User: A methionine sits in a helix near the C-terminus of my target, an RNA polymerase sigma-70 region 2 domain-containing protein from Planococcaceae. What does a nanobody need to bind around it?

Target: MTTDERLIIRLSNQEQQSLVDLYDRYSQLLWKISYRAVADDAICEQILRQVFQDVWARPHDFNIGKKLSILLVECCQSKIRLLTMQKSS

Starting nanobody: EVQLVESGGGLVQPGRSLTLSCAASGFTISSSAMGWYRQAPGKQRELVAAIGPYETIYADSVKGRFTISRDNAKNSIYLQMNSLRPEDTALYYCAAVLYYDTGTFYWGQGTQVTVSS

This is the structural model for those sequences.
């Protein structure tokens, strides 16, 4: 059983430490993606916070037959796109 | 070639409903952010509603009255506009920010919505 498979089980069981472990594992990747798109520390912090809030609120959406890393990147990029649309008003 | 084609605008009375459609071609909408902007005469263009794979957002002025939706099979988004008011009168644009190019907006031609007695 992979680390990501264990993380998903722990998240589904609402273990708070699992969210910390997920953040430690993926935060730097997601930060790099966010910062490349939006070179603003506060906005990147907001994007990451929203991604991990979504995982915590709806862990089953991140256990749907794709790798967890891919789902996290997709979620991050969705947040970036929506924020971009809001800022272009 | 990316194209967005809006339809469904028109003249309606206050309190009535209207549905806008935006058909996309040249990309698959399922992973993109898409939305509706509007611009009234003499005003800046503003975001009305946006939809991504996981969430929707709405301008405060339309919450509870407008609903954005997506049909991936038809590669289209929609804006259901209920309880229309004269201040909703504007040119409505469909817009997209594609999955692989977050720096580029794609725009439709616009469809006019006029709410008047």
């Amino acid at each position: 059983m992979t680390t990501d498979e264990r993380l998903i089980i722990r998240l589904s069981n609402q273990e708070q430490q699992s969210l910390v472990d997920l953040y430690d594992r993926y935060s730097q990747l997601l930060w790099k993606i966010s910062y490349r798109a939006v070179a603003d520390d506060a906005i990147c912090e907001q994007i990451l916070r929203q991604v991990f809030q979504d995982v915590w609120a709806r862990p089953h959406d991140f256990n749907i037959g794709k790798k967890l890393s891919i789902l996290l990147v997709e979620c991050c990029q969705s947040k970036i796109r929506l924020l971009t649309m809001q800022k272009s008003s | 070639e990316v194209q967005l084609v809006e339809s469904g605008g028109g003249l309606v009375q206050p309190g009535r409903s209207l549905t806008l459609s935006c058909a996309a071609s040249g990309f698959t909408i399922s992973s993109s952010a898409m939305g509706w902007y509007r611009q009234a005469p003499g005003k800046q263009r503003e975001l009305v509603a946006a939809i991504g794979p996981y969430e929707t957002i709405y301008a405060d002025s339309v919450k509870g009255r407008f609903t954005i939706s997506r049909d991936n099979a038809k590669n289209s988004i929609y804006l259901q506009m209920n309880s229309l008011r004269p201040e909703d009168t504007a040119l409505y644009y469909c817009a997209a920010v594609l999955y692989y190019d977050t720096g580029t907006f794609y725009w439709g031609q616009g469809t006019q919505v006029t709410v008047s007695s």

Advisor: We can compare each variant with the current lead, the best design so far. All structures and outcomes here are computed rather than measured. Numbering is sequential along each chain, not an antibody scheme.

User: Is it correct that G52→Y outperforms the starting design?

Advisor: No, it is predicted to underperform. This adds a large ring to CDR2, but neither design has a reliable placement on the target, so contacts cannot explain it.

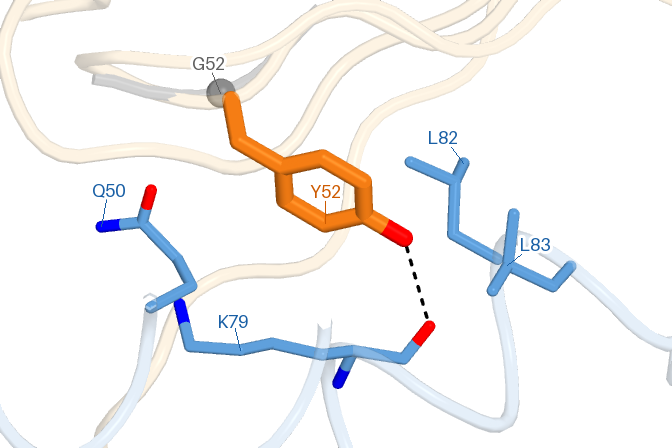
G52→Y near target Q50, K79, L82 and L83 (blue), with the old side chain gray, the new one orange and the old binder overlaid on the new pose. The close-ups each come from a single predicted structure, whose polar contacts are dashed; the text follows the consensus of the predictions, so the two can differ.

User: Is E55→N + A95→W favourable or unfavourable?

Advisor: Unfavourable, by prediction. CDR2 loses a charge and CDR3 gains bulk, but the pose stays uncertain and neither replacement can be singled out.

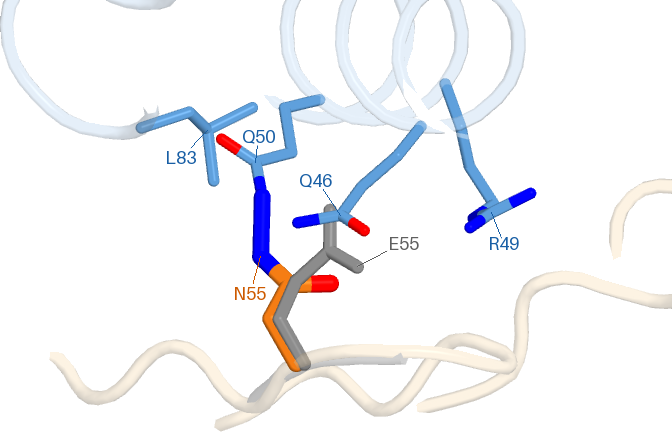
E55→N near target Q46, R49, Q50 and L83, old binder overlaid on the new pose.

User: Does A95→Y reduce affinity?

Advisor: Yes, predicted affinity falls. Position 95 may have little room for a ring, though no dependable pose confirms that.

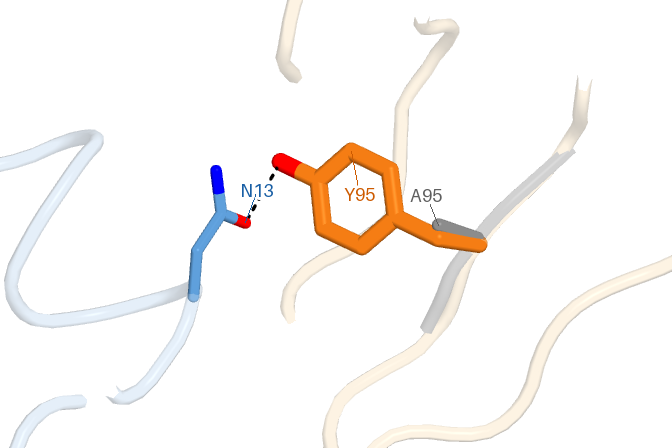
A95→Y near target N13, old binder overlaid on the new pose.

User: Does E55→Y outperform the current lead?

Advisor: No, it is expected to underperform. An aromatic ring replaces the acid, again without trustworthy contacts to interpret.

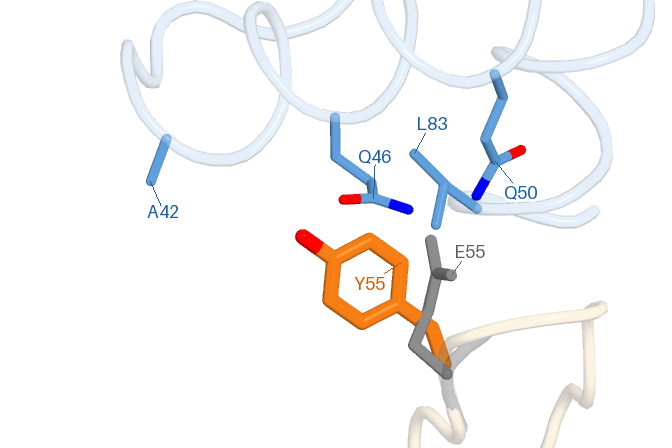
E55→Y near target A42, Q46, Q50 and L83, old binder overlaid on the new pose.

User: Is V97→E + F105→K favourable or unfavourable?

Advisor: Unfavourable in the model. Two hydrophobic CDR3 residues become charged, and the placement remains unresolved. The starting design is still the current lead.

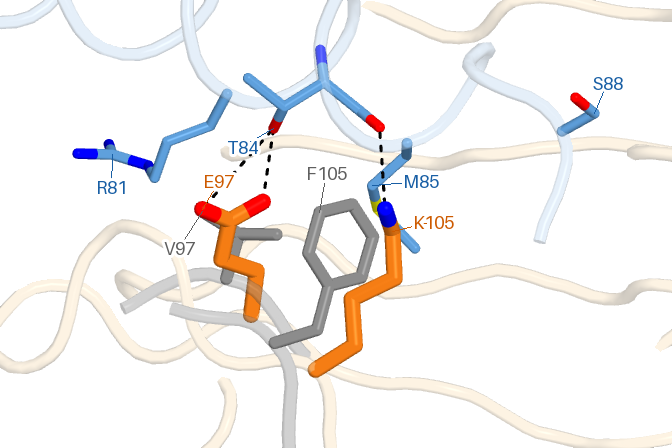
V97→E + F105→K near target R81, T84, M85 and S88.

User: Does F105→K alone reduce affinity?

Advisor: No, predicted affinity rises, making this the current lead. The nanobody now adopts a credible pose, with K105 hydrogen-bonding to the backbone of target K87 and S89. Lysine's amine can donate hydrogen bonds, which phenylalanine's ring cannot, and that probably suits the target's tail. This also implicates V97→E in the previous decline.

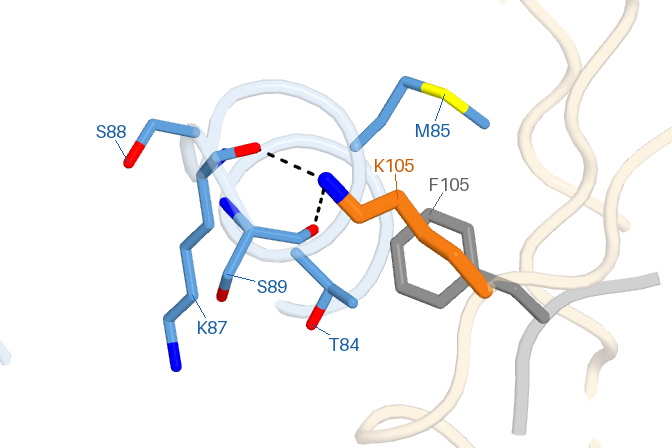
F105→K near target T84, M85, K87, S88 and S89.

User: Is it correct that P53→S + A95→M outperforms the current lead?

Advisor: No, it is predicted to do far worse. Binder P53 grazes target S78 and binder A95 rests against target M85, whereas the variant has no reliable pose. Crowding at 95 would fit the tryptophan and tyrosine results, but this pair does not isolate it.

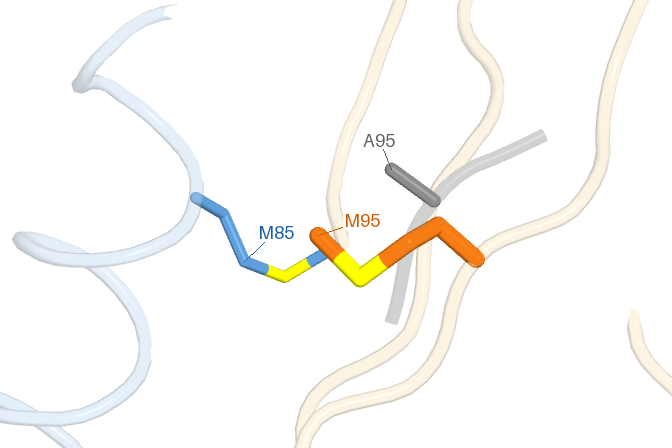
A95→M near target M85.

User: Is T102→S favourable or unfavourable?

Advisor: Neither; the prediction looks neutral, and T102 stays. In CDR3, serine loses threonine's packing against target I80 and R81 but keeps the backbone hydrogen bond to target T84, suggesting that packing adds little.

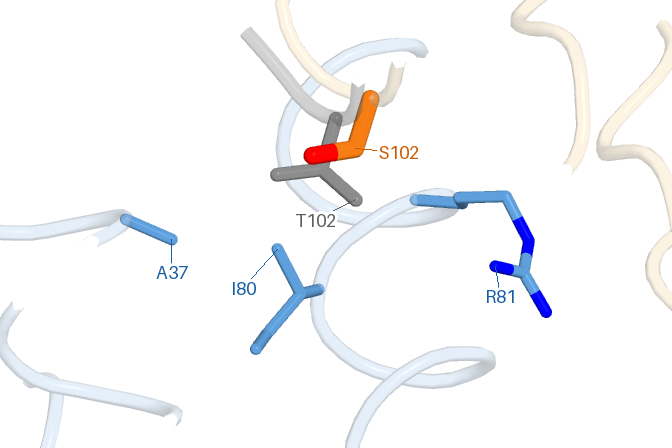
T102→S near target A37, I80 and R81.

User: Does I57→S reduce affinity?

Advisor: Yes, modelled affinity drops. I57 in CDR2 lies against target L82 and Q86, while serine only brushes Q86. A small polar group probably leaves the leucine poorly covered.

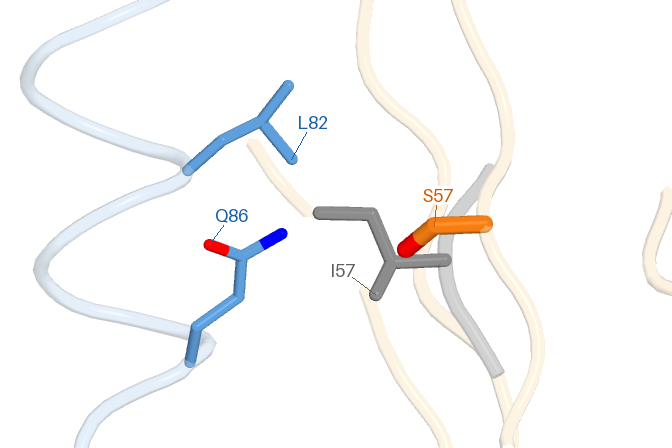
I57→S near target L82 and Q86.

User: Does V97→Y outperform the current lead?

Advisor: No, it is predicted to fall far behind. V97 in CDR3 nestles among target R81, T84 and M85. With tyrosine the pose becomes uncertain, plausibly because the ring cannot fit.

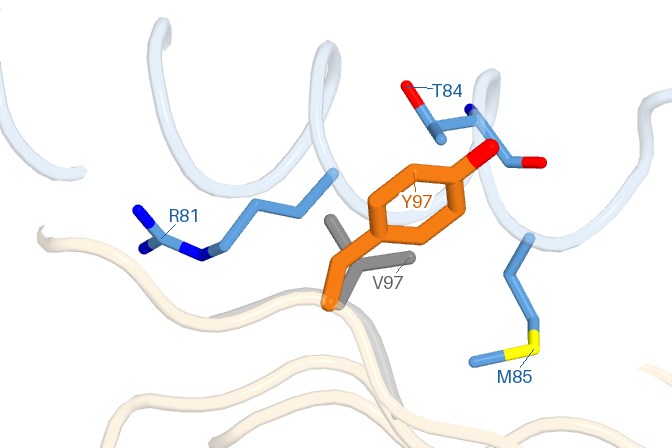
V97→Y near target R81, T84 and M85, variant overlaid on the earlier pose.

User: Is A96→E favourable or unfavourable?

Advisor: Strongly unfavourable, by prediction. A96 in CDR3 only skims target M85, yet glutamate leaves no dependable pose. Its size and charge may disturb the base of the loop.

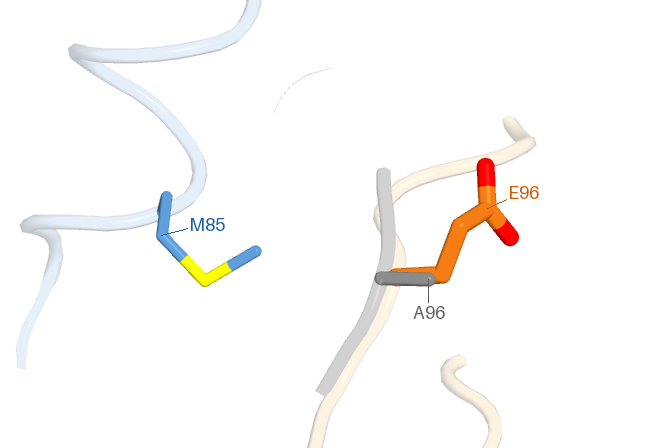
A96→E near target M85, variant overlaid on the earlier pose.

User: Does E55→M reduce affinity?

Advisor: Yes, predicted affinity falls sharply. Binder E55 forms a salt bridge with target K79 and packs against L82, though it also lies near the target's negative D54. Methionine yields no reliable placement. Asparagine and tyrosine also remove the charge, so the salt bridge seems to outweigh the repulsion.

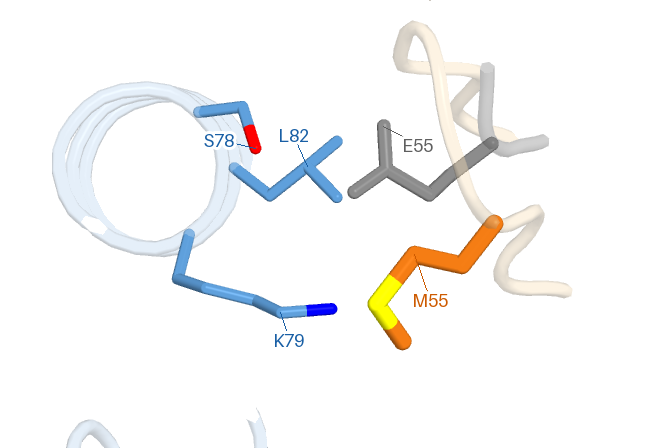
E55→M near target S78, K79 and L82.

User: Is it correct that G35→L + G52→N outperforms the current lead?

Advisor: No, it is expected to do much worse. G35 in CDR1 lightly contacts target M85, and G52 in CDR2 grazes target L82. Adding side chains leaves the pose unresolved, perhaps through crowding, though either replacement could be responsible.

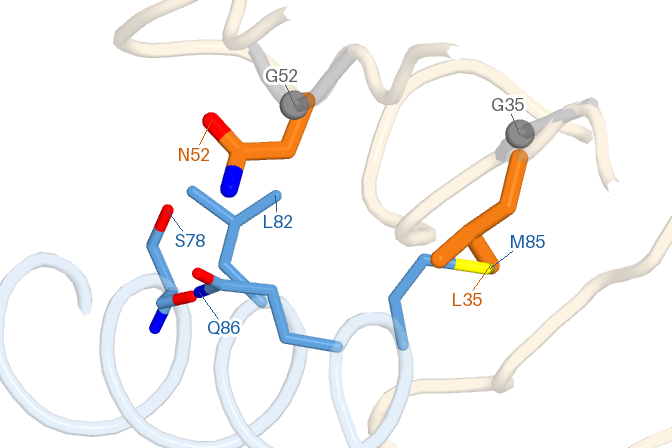
G35→L + G52→N near target S78, L82, M85 and Q86, variant overlaid on the earlier pose.

User: Is G103→P favourable or unfavourable?

Advisor: Favourable in the model, so it joins the current lead. Both residues merely brush target T84, but neighbouring CDR3 contacts shift. Binder Y100 gains packing against target Q77 and I80, while binder T102 loses its packing against target I80 and R81 and its hydrogen bond to T84. Proline restricts the backbone and may hold the loop in a shape that presents Y100.

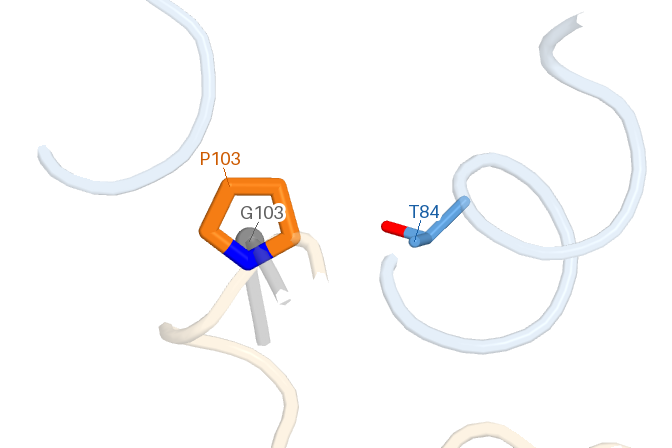
G103→P near target T84.

User: Does V97→E alone reduce affinity?

Advisor: Yes, computed affinity drops steeply. Glutamate keeps valine's contact with target R81 but loses T84 and M85. Binder Y37 gains packing against target M85 as binder A95 loses it, and both Y37 and K105 lose hydrogen bonds to the target's K87 backbone. A charge in this snug spot probably unsettles its surroundings.

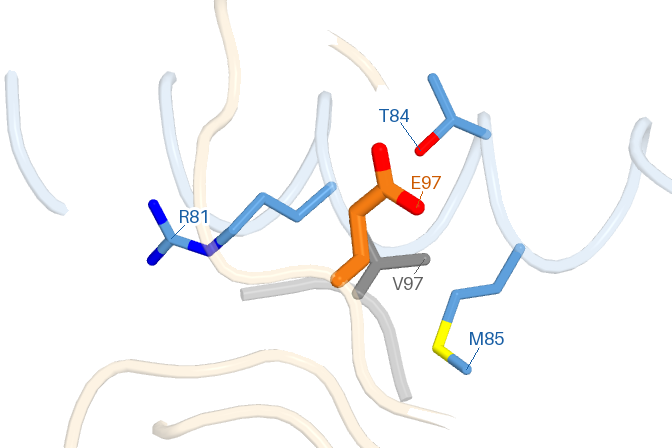
V97→E near target R81, T84 and M85.

User: Does P53→S + T104→E outperform the current lead?

Advisor: Yes, it is predicted to, and both replacements carry forward. Binder S53 trades proline's packing against target S78 for a backbone hydrogen bond to it, while E104, like threonine, only skims target T84. Binder L47 gains packing against target M85, and binder Y100 against target A37. The hydrogen bond may help, but neither replacement can be credited alone.

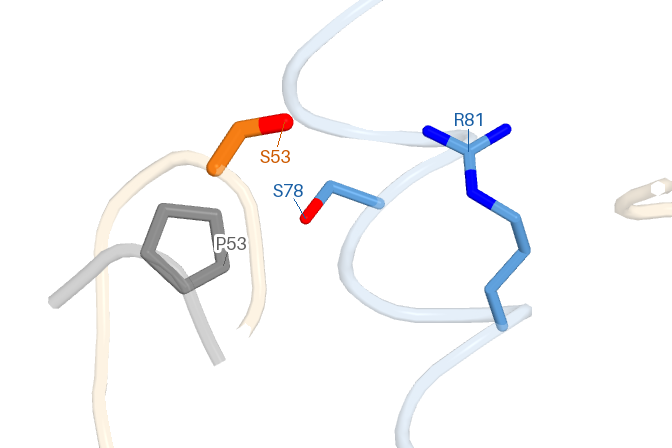
P53→S near target S78 and R81.

User: Is V97→I favourable or unfavourable?

Advisor: Strongly unfavourable, by prediction. Isoleucine still meets target R81, T84 and M85, but binder L47 and A95 lose their packing against M85, and binder Y37 loses its hydrogen bond to the target's K87 backbone. One extra carbon may be enough to wedge the surfaces apart.

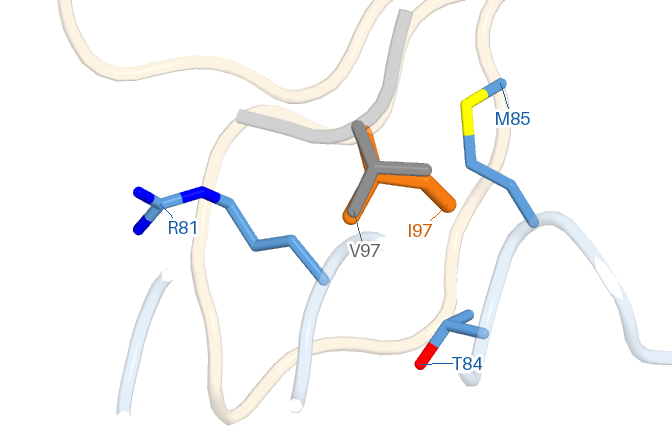
V97→I near target R81, T84 and M85.

User: Which design is best overall?

Advisor: The one carrying P53→S + G103→P + T104→E + F105→K. Its predicted binding is far better than the starting design's, with moderate confidence in the interface.

Final nanobody: EVQLVESGGGLVQPGRSLTLSCAASGFTISSSAMGWYRQAPGKQRELVAAIGSYETIYADSVKGRFTISRDNAKNSIYLQMNSLRPEDTALYYCAAVLYYDTPEKYWGQGTQVTVSS

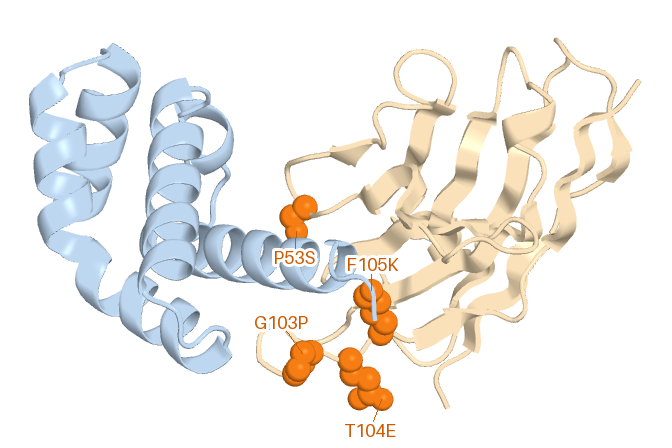
The final complex, target pale blue and binder pale orange, with side chains that differ from the start as orange spheres.

User: What does this target want from a binder?

Advisor: The predictions favour a close fit around target M85, supplied by a small A95, valine at 97, framework L47 and the stem of K105. Along the same helix, binder A33 and I57 give target L82 hydrophobic cover, and binder Y54 meets target C75. The ring of binder Y100, apparently positioned by P103, lies against target I33, A37, Q77 and I80.

Around that packing, they favour an acid at 55 to pair with target K79, and hydrogen-bond donors, Y37 and K105, facing the target's K87 backbone. Binder S31 and S53 add backbone hydrogen bonds to target R81 and S78, respectively.

They argue against bulk at binder positions 52 and 95, glutamate at 96, a larger or charged residue at 97, a small polar residue at 57 and losing the charge at 55.